Engineer: What surface of the HicA family addiction module toxin does this nanobody cover? Here are the sequences.

Target: MTKLPVVSGKDVIKALNRAGFYIHHQKGSHVTLRKKEDVKVRVVVPLHRVIKRGTLRSIIKDAGLSVEEFIELLRG

Starting binder: EVQLVESGGGVVQPGGSLRLSCAASGFTLIGVIMYWYRQAAGIERELIASITDDGRILYVDSVKGRFTISRDNSENTMYLQMNSLRAEDTGLYYCTALRDPSDPSSPDGAVLYWGQGTLVTVSS

A model of the two together, with the target as the first chain:
Amino acid sequence: MTKLPVVSGKDVIKALNRAGFYIHHQKGSHVTLRKKEDVKVRVVVPLHRVIKRGTLRSIIKDAGLSVEEFIELLRG
Amino acid sequence: EVQLVESGGGVVQPGGSLRLSCAASGFTLIGVIMYWYRQAAGIERELIASITDDGRILYVDSVKGRFTISRDNSENTMYLQMNSLRAEDTGLYYCTALRDPSDPSSPDGAVLYWGQGTLVTVSS
């Protein structure tokens, strides 16, 4: 089982930008990202210093990514 | 006080050019990811271009080849050069900034700022 990394909200947004997501709007400490190719796809990312493991797993799933794909996007 | 102020919008003929500026105050652009968005009437806000803190640039297909994003960290300013403008480019153009919080004890890992927008009208 690939272990989930420890990441901030900014790290997640940067990785998702590389996968074609962009910030659509902000509500409080959360931002909603949409996918450039399919704007109906949305992912909500908290702007926290450390993203909780369960939250990160949900973000990766909602983005349509595997954990391994997400880790490769973090690396750039 | 943190501000993003856009300028350079105006009325232009199809095929024309405009250069937008996004001036930051209250923070520096070092370590900051910057975006340009536009919003036409009755349509959701859409991404135009982004530039990462390490200089990686993204454009959406509809503007690729016509628009150029750049940043000058010494002037604390991001730019959008818009060439070959079309009627569908009409809208309110916003810049945004995603930065680290200034307070290292803050529970937040990022802060997002939005500008007020500058209006671009492309009409014959």

Analyst: It covers a basic helix bearing K10, K14, N17 and R18, a strand around Y22 and I23, and loops carrying K36, L47 and R49. The structures and binding effects discussed here are a model's predictions, plausible but unmeasured.

Engineer: Take the binder mutations G31D, D54E and R56Q. How does that candidate fare?

Analyst: It ranks better than the start and becomes the running best. In CDR2, D54 hardly reaches target K14 and R18, whereas the longer E54 forms salt bridges with both. Q56 hydrogen-bonds to R18, where R56 puts a like charge. Position 31 keeps its backbone hydrogen bond to target K10. Better charge matching probably helps, though no mutation is isolated.

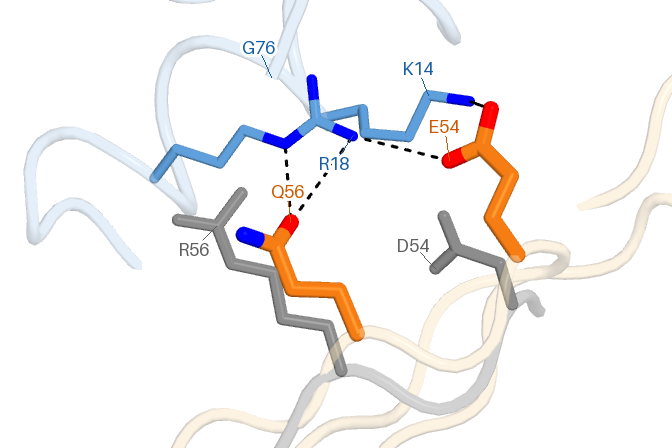
R56Q and D54E near target K14 and R18, with old side chains gray, new ones orange and target residues blue. These views use one predicted model apiece and draw its polar contacts as dashes; the text goes by what most predictions agree on, which may be fewer bonds.

Engineer: What about I33V, Y35D and L112P?

Analyst: Predicted affinity decreases sharply, with no reliable pose. In the running best, I33 rests against target K10 and K14, Y35 against N17 and I23, and L112 against I23 and Q26. Disturbing all that packing may be too much.

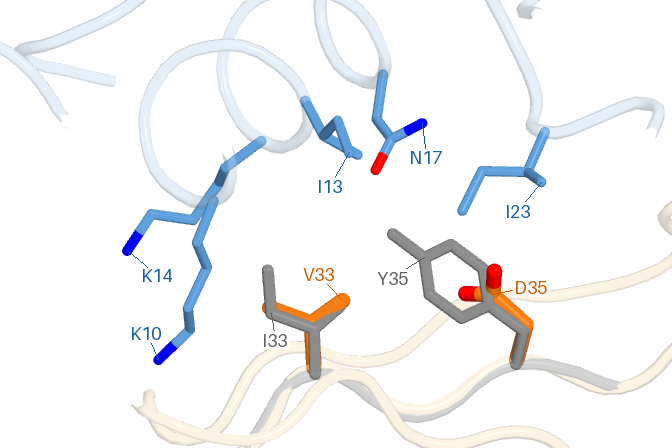
Y35D and I33V near target K10, K14, N17 and I23.

Engineer: And Y35V, D108L and A110W?

Analyst: They are predicted to boost binding and carry forward. V35 gives up the tyrosine's hydrogen bond to target N17, and position 108 loses its backbone bond to target R49. W110 lies against target L47 as the alanine does, without its backbone bond. The pose shifts: binder S50 now bonds to N17 and binder L58 meets target G20 and K36, while binder L98 and D100 leave target K10. The gain may come from this overall resettling.

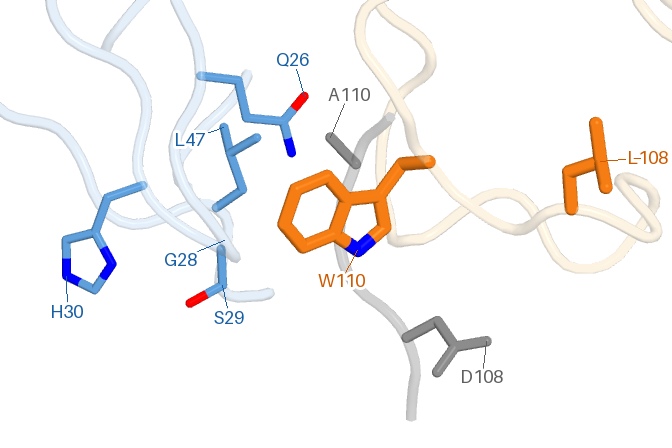
A110W and D108L near target Q26, S29 and L47.

Engineer: How do L58N, S102A and W110A compare?

Analyst: They rank far worse than the running best. N58 loses the leucine's packing against target G20 and K36, and binder D61 loses its salt bridge to K36. A110 touches target K10 and L47 but offers less nonpolar surface than tryptophan. Position 102 has no stable contact either way, so I suspect the other mutations.

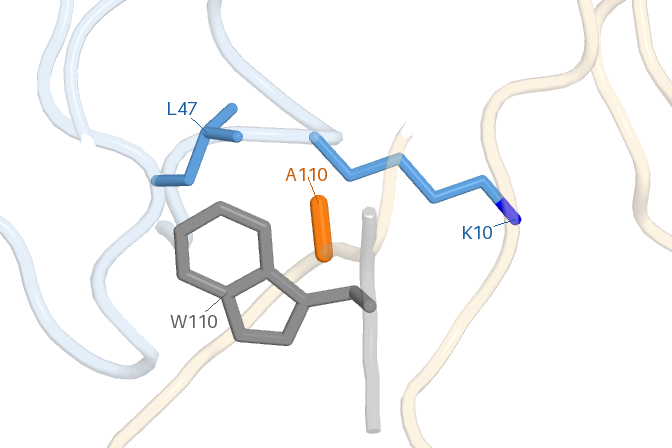
W110A near target K10 and L47.

Engineer: What do I33Y, Q56E and P101F do?

Analyst: The calculation strongly disfavors them. Y33 meets target I13 instead of K10 and K14. E56 trades hydrogen bonds to target N17 and R18 for a salt bridge with R18, and F101 gains a backbone bond to target R49. But binder L58 and D61 let go of target K36, which may outweigh those gains.

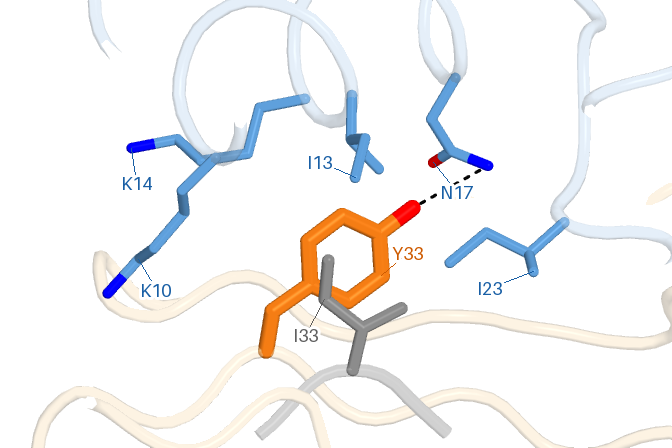
I33Y near target K10, I13 and K14.

Engineer: What about D31N, S50A and L58M?

Analyst: This candidate ranks far worse and cannot be placed confidently. Alanine lacks the hydroxyl suited to bonding with target N17, and flexible methionine replaces the branched leucine against target G20 and K36. Either could matter, while D31's bond to target K10 involves the backbone.

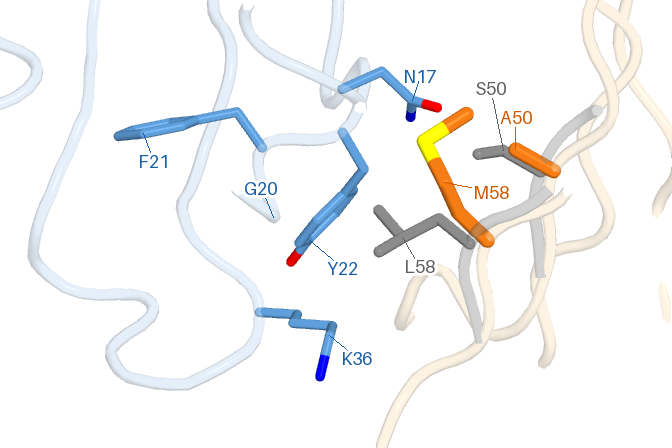
L58M and S50A near target N17, G20 and K36.

Engineer: And I30S, Q56R and L58M?

Analyst: They are predicted to diminish binding greatly, and the pose is uncertain. I30 has no lasting contact to lose. Arginine would return a positive charge beside target R18, and the leucine's packing is again altered.

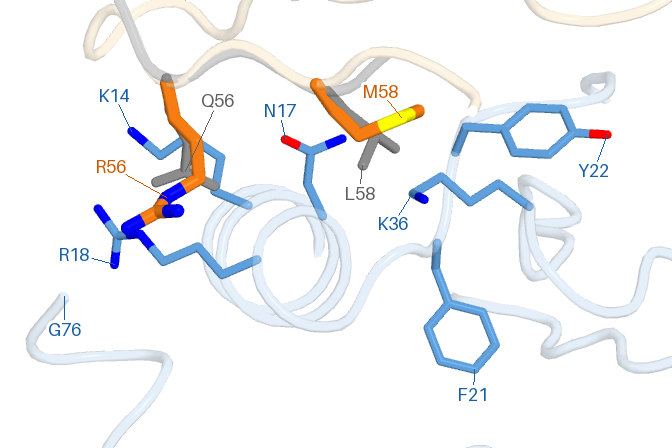
L58M and Q56R near target N17, R18 and K36.

Engineer: How about E54D, Q56R and W110A?

Analyst: Predicted affinity decreases steeply. The shorter D54 keeps the salt bridge to target R18 but loses K14, and R56 replaces hydrogen bonds with likely repulsion from R18. A110 regains a backbone bond to target L47, yet the salt bridges from binder E44 and D61 to target R34 and K36 disappear.

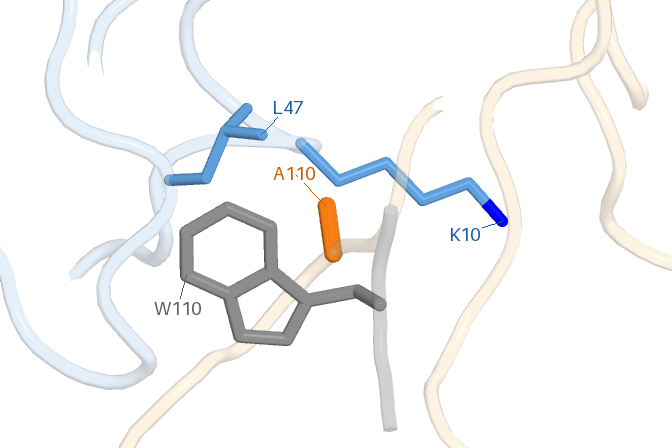
W110A beside target K10 and L47.

Engineer: Suppose we combine Q56R, L58M and W110V.

Analyst: That is heavily disfavored by the calculation. With no dependable pose, I can only infer that valine covers target L47 less well than tryptophan, adding to the charge and packing concerns in CDR2.

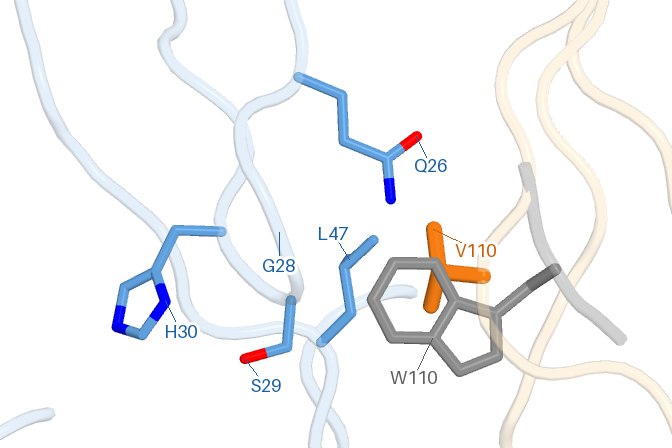
W110V near target Q26, S29 and L47.

Engineer: What of S50H, L58R and W110L?

Analyst: They rank far worse, with the binding geometry unresolved. Histidine may crowd target N17 where serine fits, arginine would bring positive charge toward target K36, and leucine offers target L47 a smaller surface.

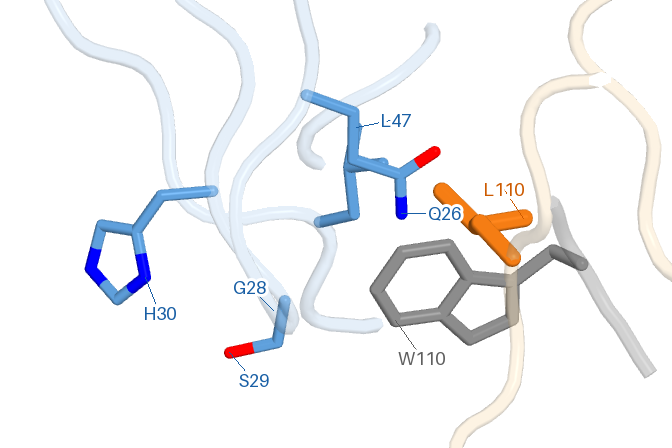
W110L near target Q26, S29 and L47.

Engineer: And D53S, L58M and P101F?

Analyst: Binding is predicted to diminish sharply, and no trustworthy pose emerges. Serine cannot replace D53's salt bridges to target K10 and K14, while P101 has no regular partner. Every candidate with L58M so far fares badly, but always alongside other mutations.

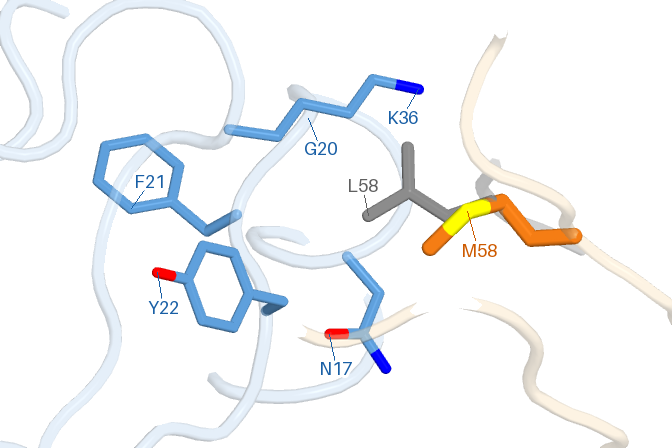
L58M near target N17, G20 and K36.

Engineer: How do I33T, E54L and V111A fare?

Analyst: They rank far worse, without a clear placement. V111 only grazes target Q26. The likelier costs lie along the target helix, where leucine removes the charge paired with K14 and R18, and threonine offers less nonpolar surface to K10 and K14.

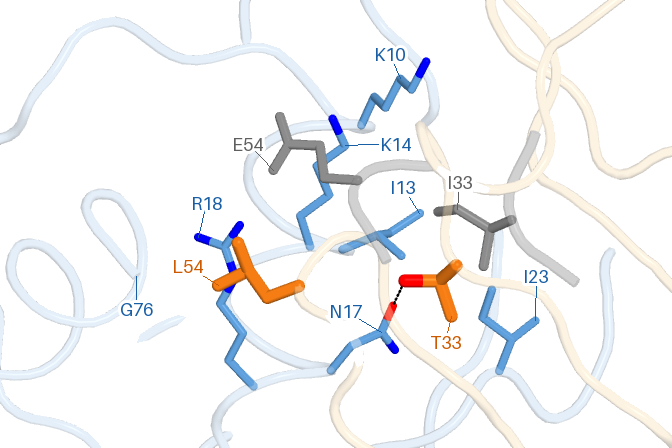
I33T and E54L near target K10, K14 and R18.

Engineer: What about E54D, L108Y and W110A?

Analyst: The calculation strongly disfavors this candidate. Y108 gains contact with target S29, but D54 loses the bridge to target K14, and A110 meets target K10 in place of L47. Binder I33 and D53 also lose K10, suggesting a looser hold on the helix.

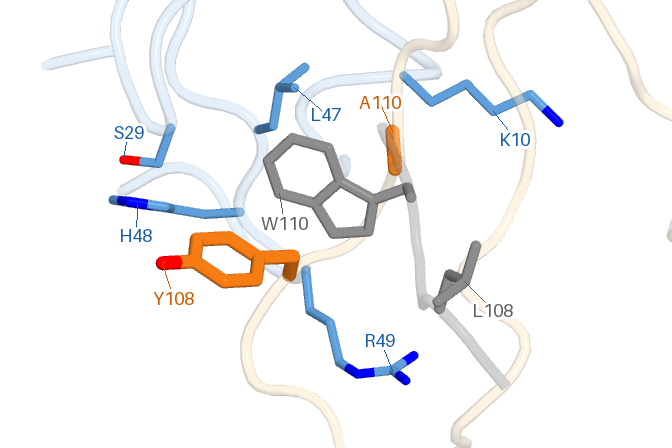
W110A and L108Y near target K10, S29 and L47.

Engineer: And I30S, Y59Q and P101V?

Analyst: Predicted affinity increases, making this the running best. Position 30 still has no stable contact, and Q59, like the tyrosine, only brushes target K36. V101 gains a backbone hydrogen bond to target R49, while the binder's framework L47 and V60 settle against K36. F101 also makes that R49 bond in a much worse candidate, so the benefit may be partly indirect.

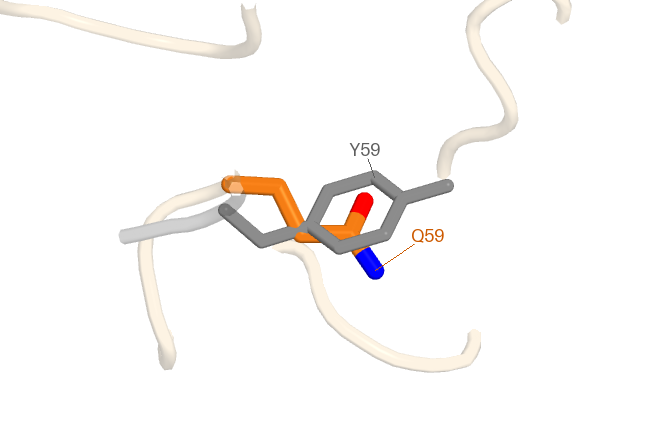
Y59Q, with no target residue close enough to be drawn.

Engineer: From there, what do V35Y, I57L and W110A do?

Analyst: They rank far worse. In the running best, W110 spans target S8, K10, L47 and R49, whereas A110 keeps only L47, adding a backbone bond. Y35 recovers target N17 and I23, but binder S50 loses its bond to N17. Position 57 stays uninvolved. Losing the broad indole ring is a plausible cause.

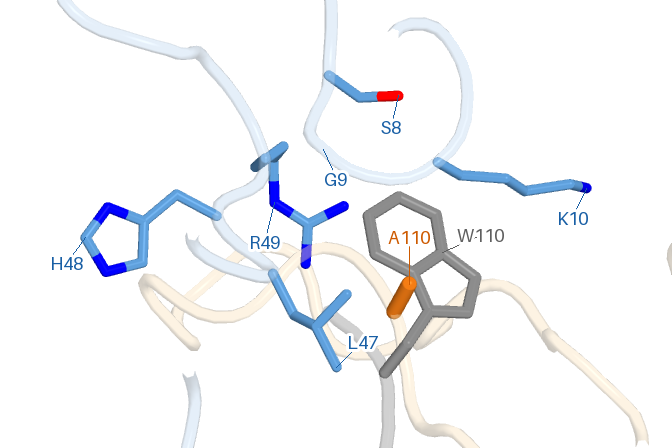
W110A near target S8, K10, L47 and R49.

Engineer: How about Q56Y, D103Y and L108D?

Analyst: The candidate ranks about the same, so the running best stays. Y56 keeps packing against target R18 and adds N17, while position 103 remains without a steady partner. D108 exchanges packing against target S29 and L47 for hydrogen bonds to H48 and the R49 backbone. Binder W110 loses target S8 and R49, so gains and losses may cancel.

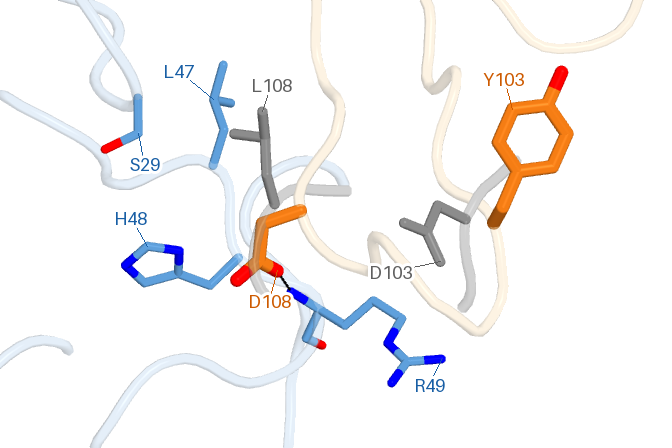
L108D and D103Y near target S29, L47, H48 and R49.

Engineer: And D31E, S50G and T52I?

Analyst: Predicted affinity decreases greatly, and the pose is unreliable. E31 keeps the charge near target K10, but glycine removes the serine side chain beside target N17. Isoleucine might crowd target K14 and N17, which T52 only skims.

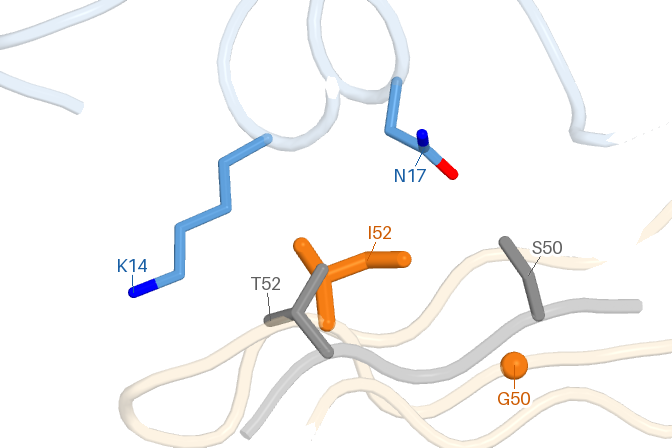
T52I and S50G near target K14 and N17.

Engineer: Which design is best overall?

Analyst: The one carrying I30S, G31D, Y35V, D54E, R56Q, Y59Q, P101V, D108L and A110W. It ranks far better than the start, with a confidently predicted interface.

Final binder: EVQLVESGGGVVQPGGSLRLSCAASGFTLSDVIMVWYRQAAGIERELIASITDEGQILQVDSVKGRFTISRDNSENTMYLQMNSLRAEDTGLYYCTALRDVSDPSSPLGWVLYWGQGTLVTVSS

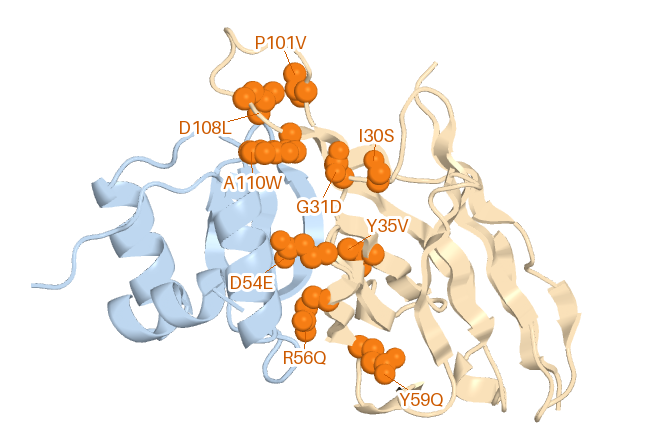
The final complex, with the target pale blue, the binder pale orange and side chains that differ from the start as orange spheres.

Engineer: So what does this target want from a binder?

Analyst: The mutations come in groups, so individual preferences are inferred. Against the target's basic helix, the predictions favor acidic D53 and E54, with glutamate reaching both K14 and R18. They also favor nonpolar I33, small polar S50 facing target N17, and an uncharged residue at 56.

Binder Y37 and L112 cover the target strand around I23, and binder E44 pairs with target R34. Binder L47, L58 and V60 surround target K36, with D61 supplying the opposite charge. In CDR3, the predictions favor a large aromatic at 110 and backbone hydrogen bonds to target L47 and R49, while position 108 appears to accept leucine or aspartate.

They disfavor candidates that put positive charge at binder position 56 or 58, shorten or remove the CDR2 acids, replace S50 or L58, or shrink W110.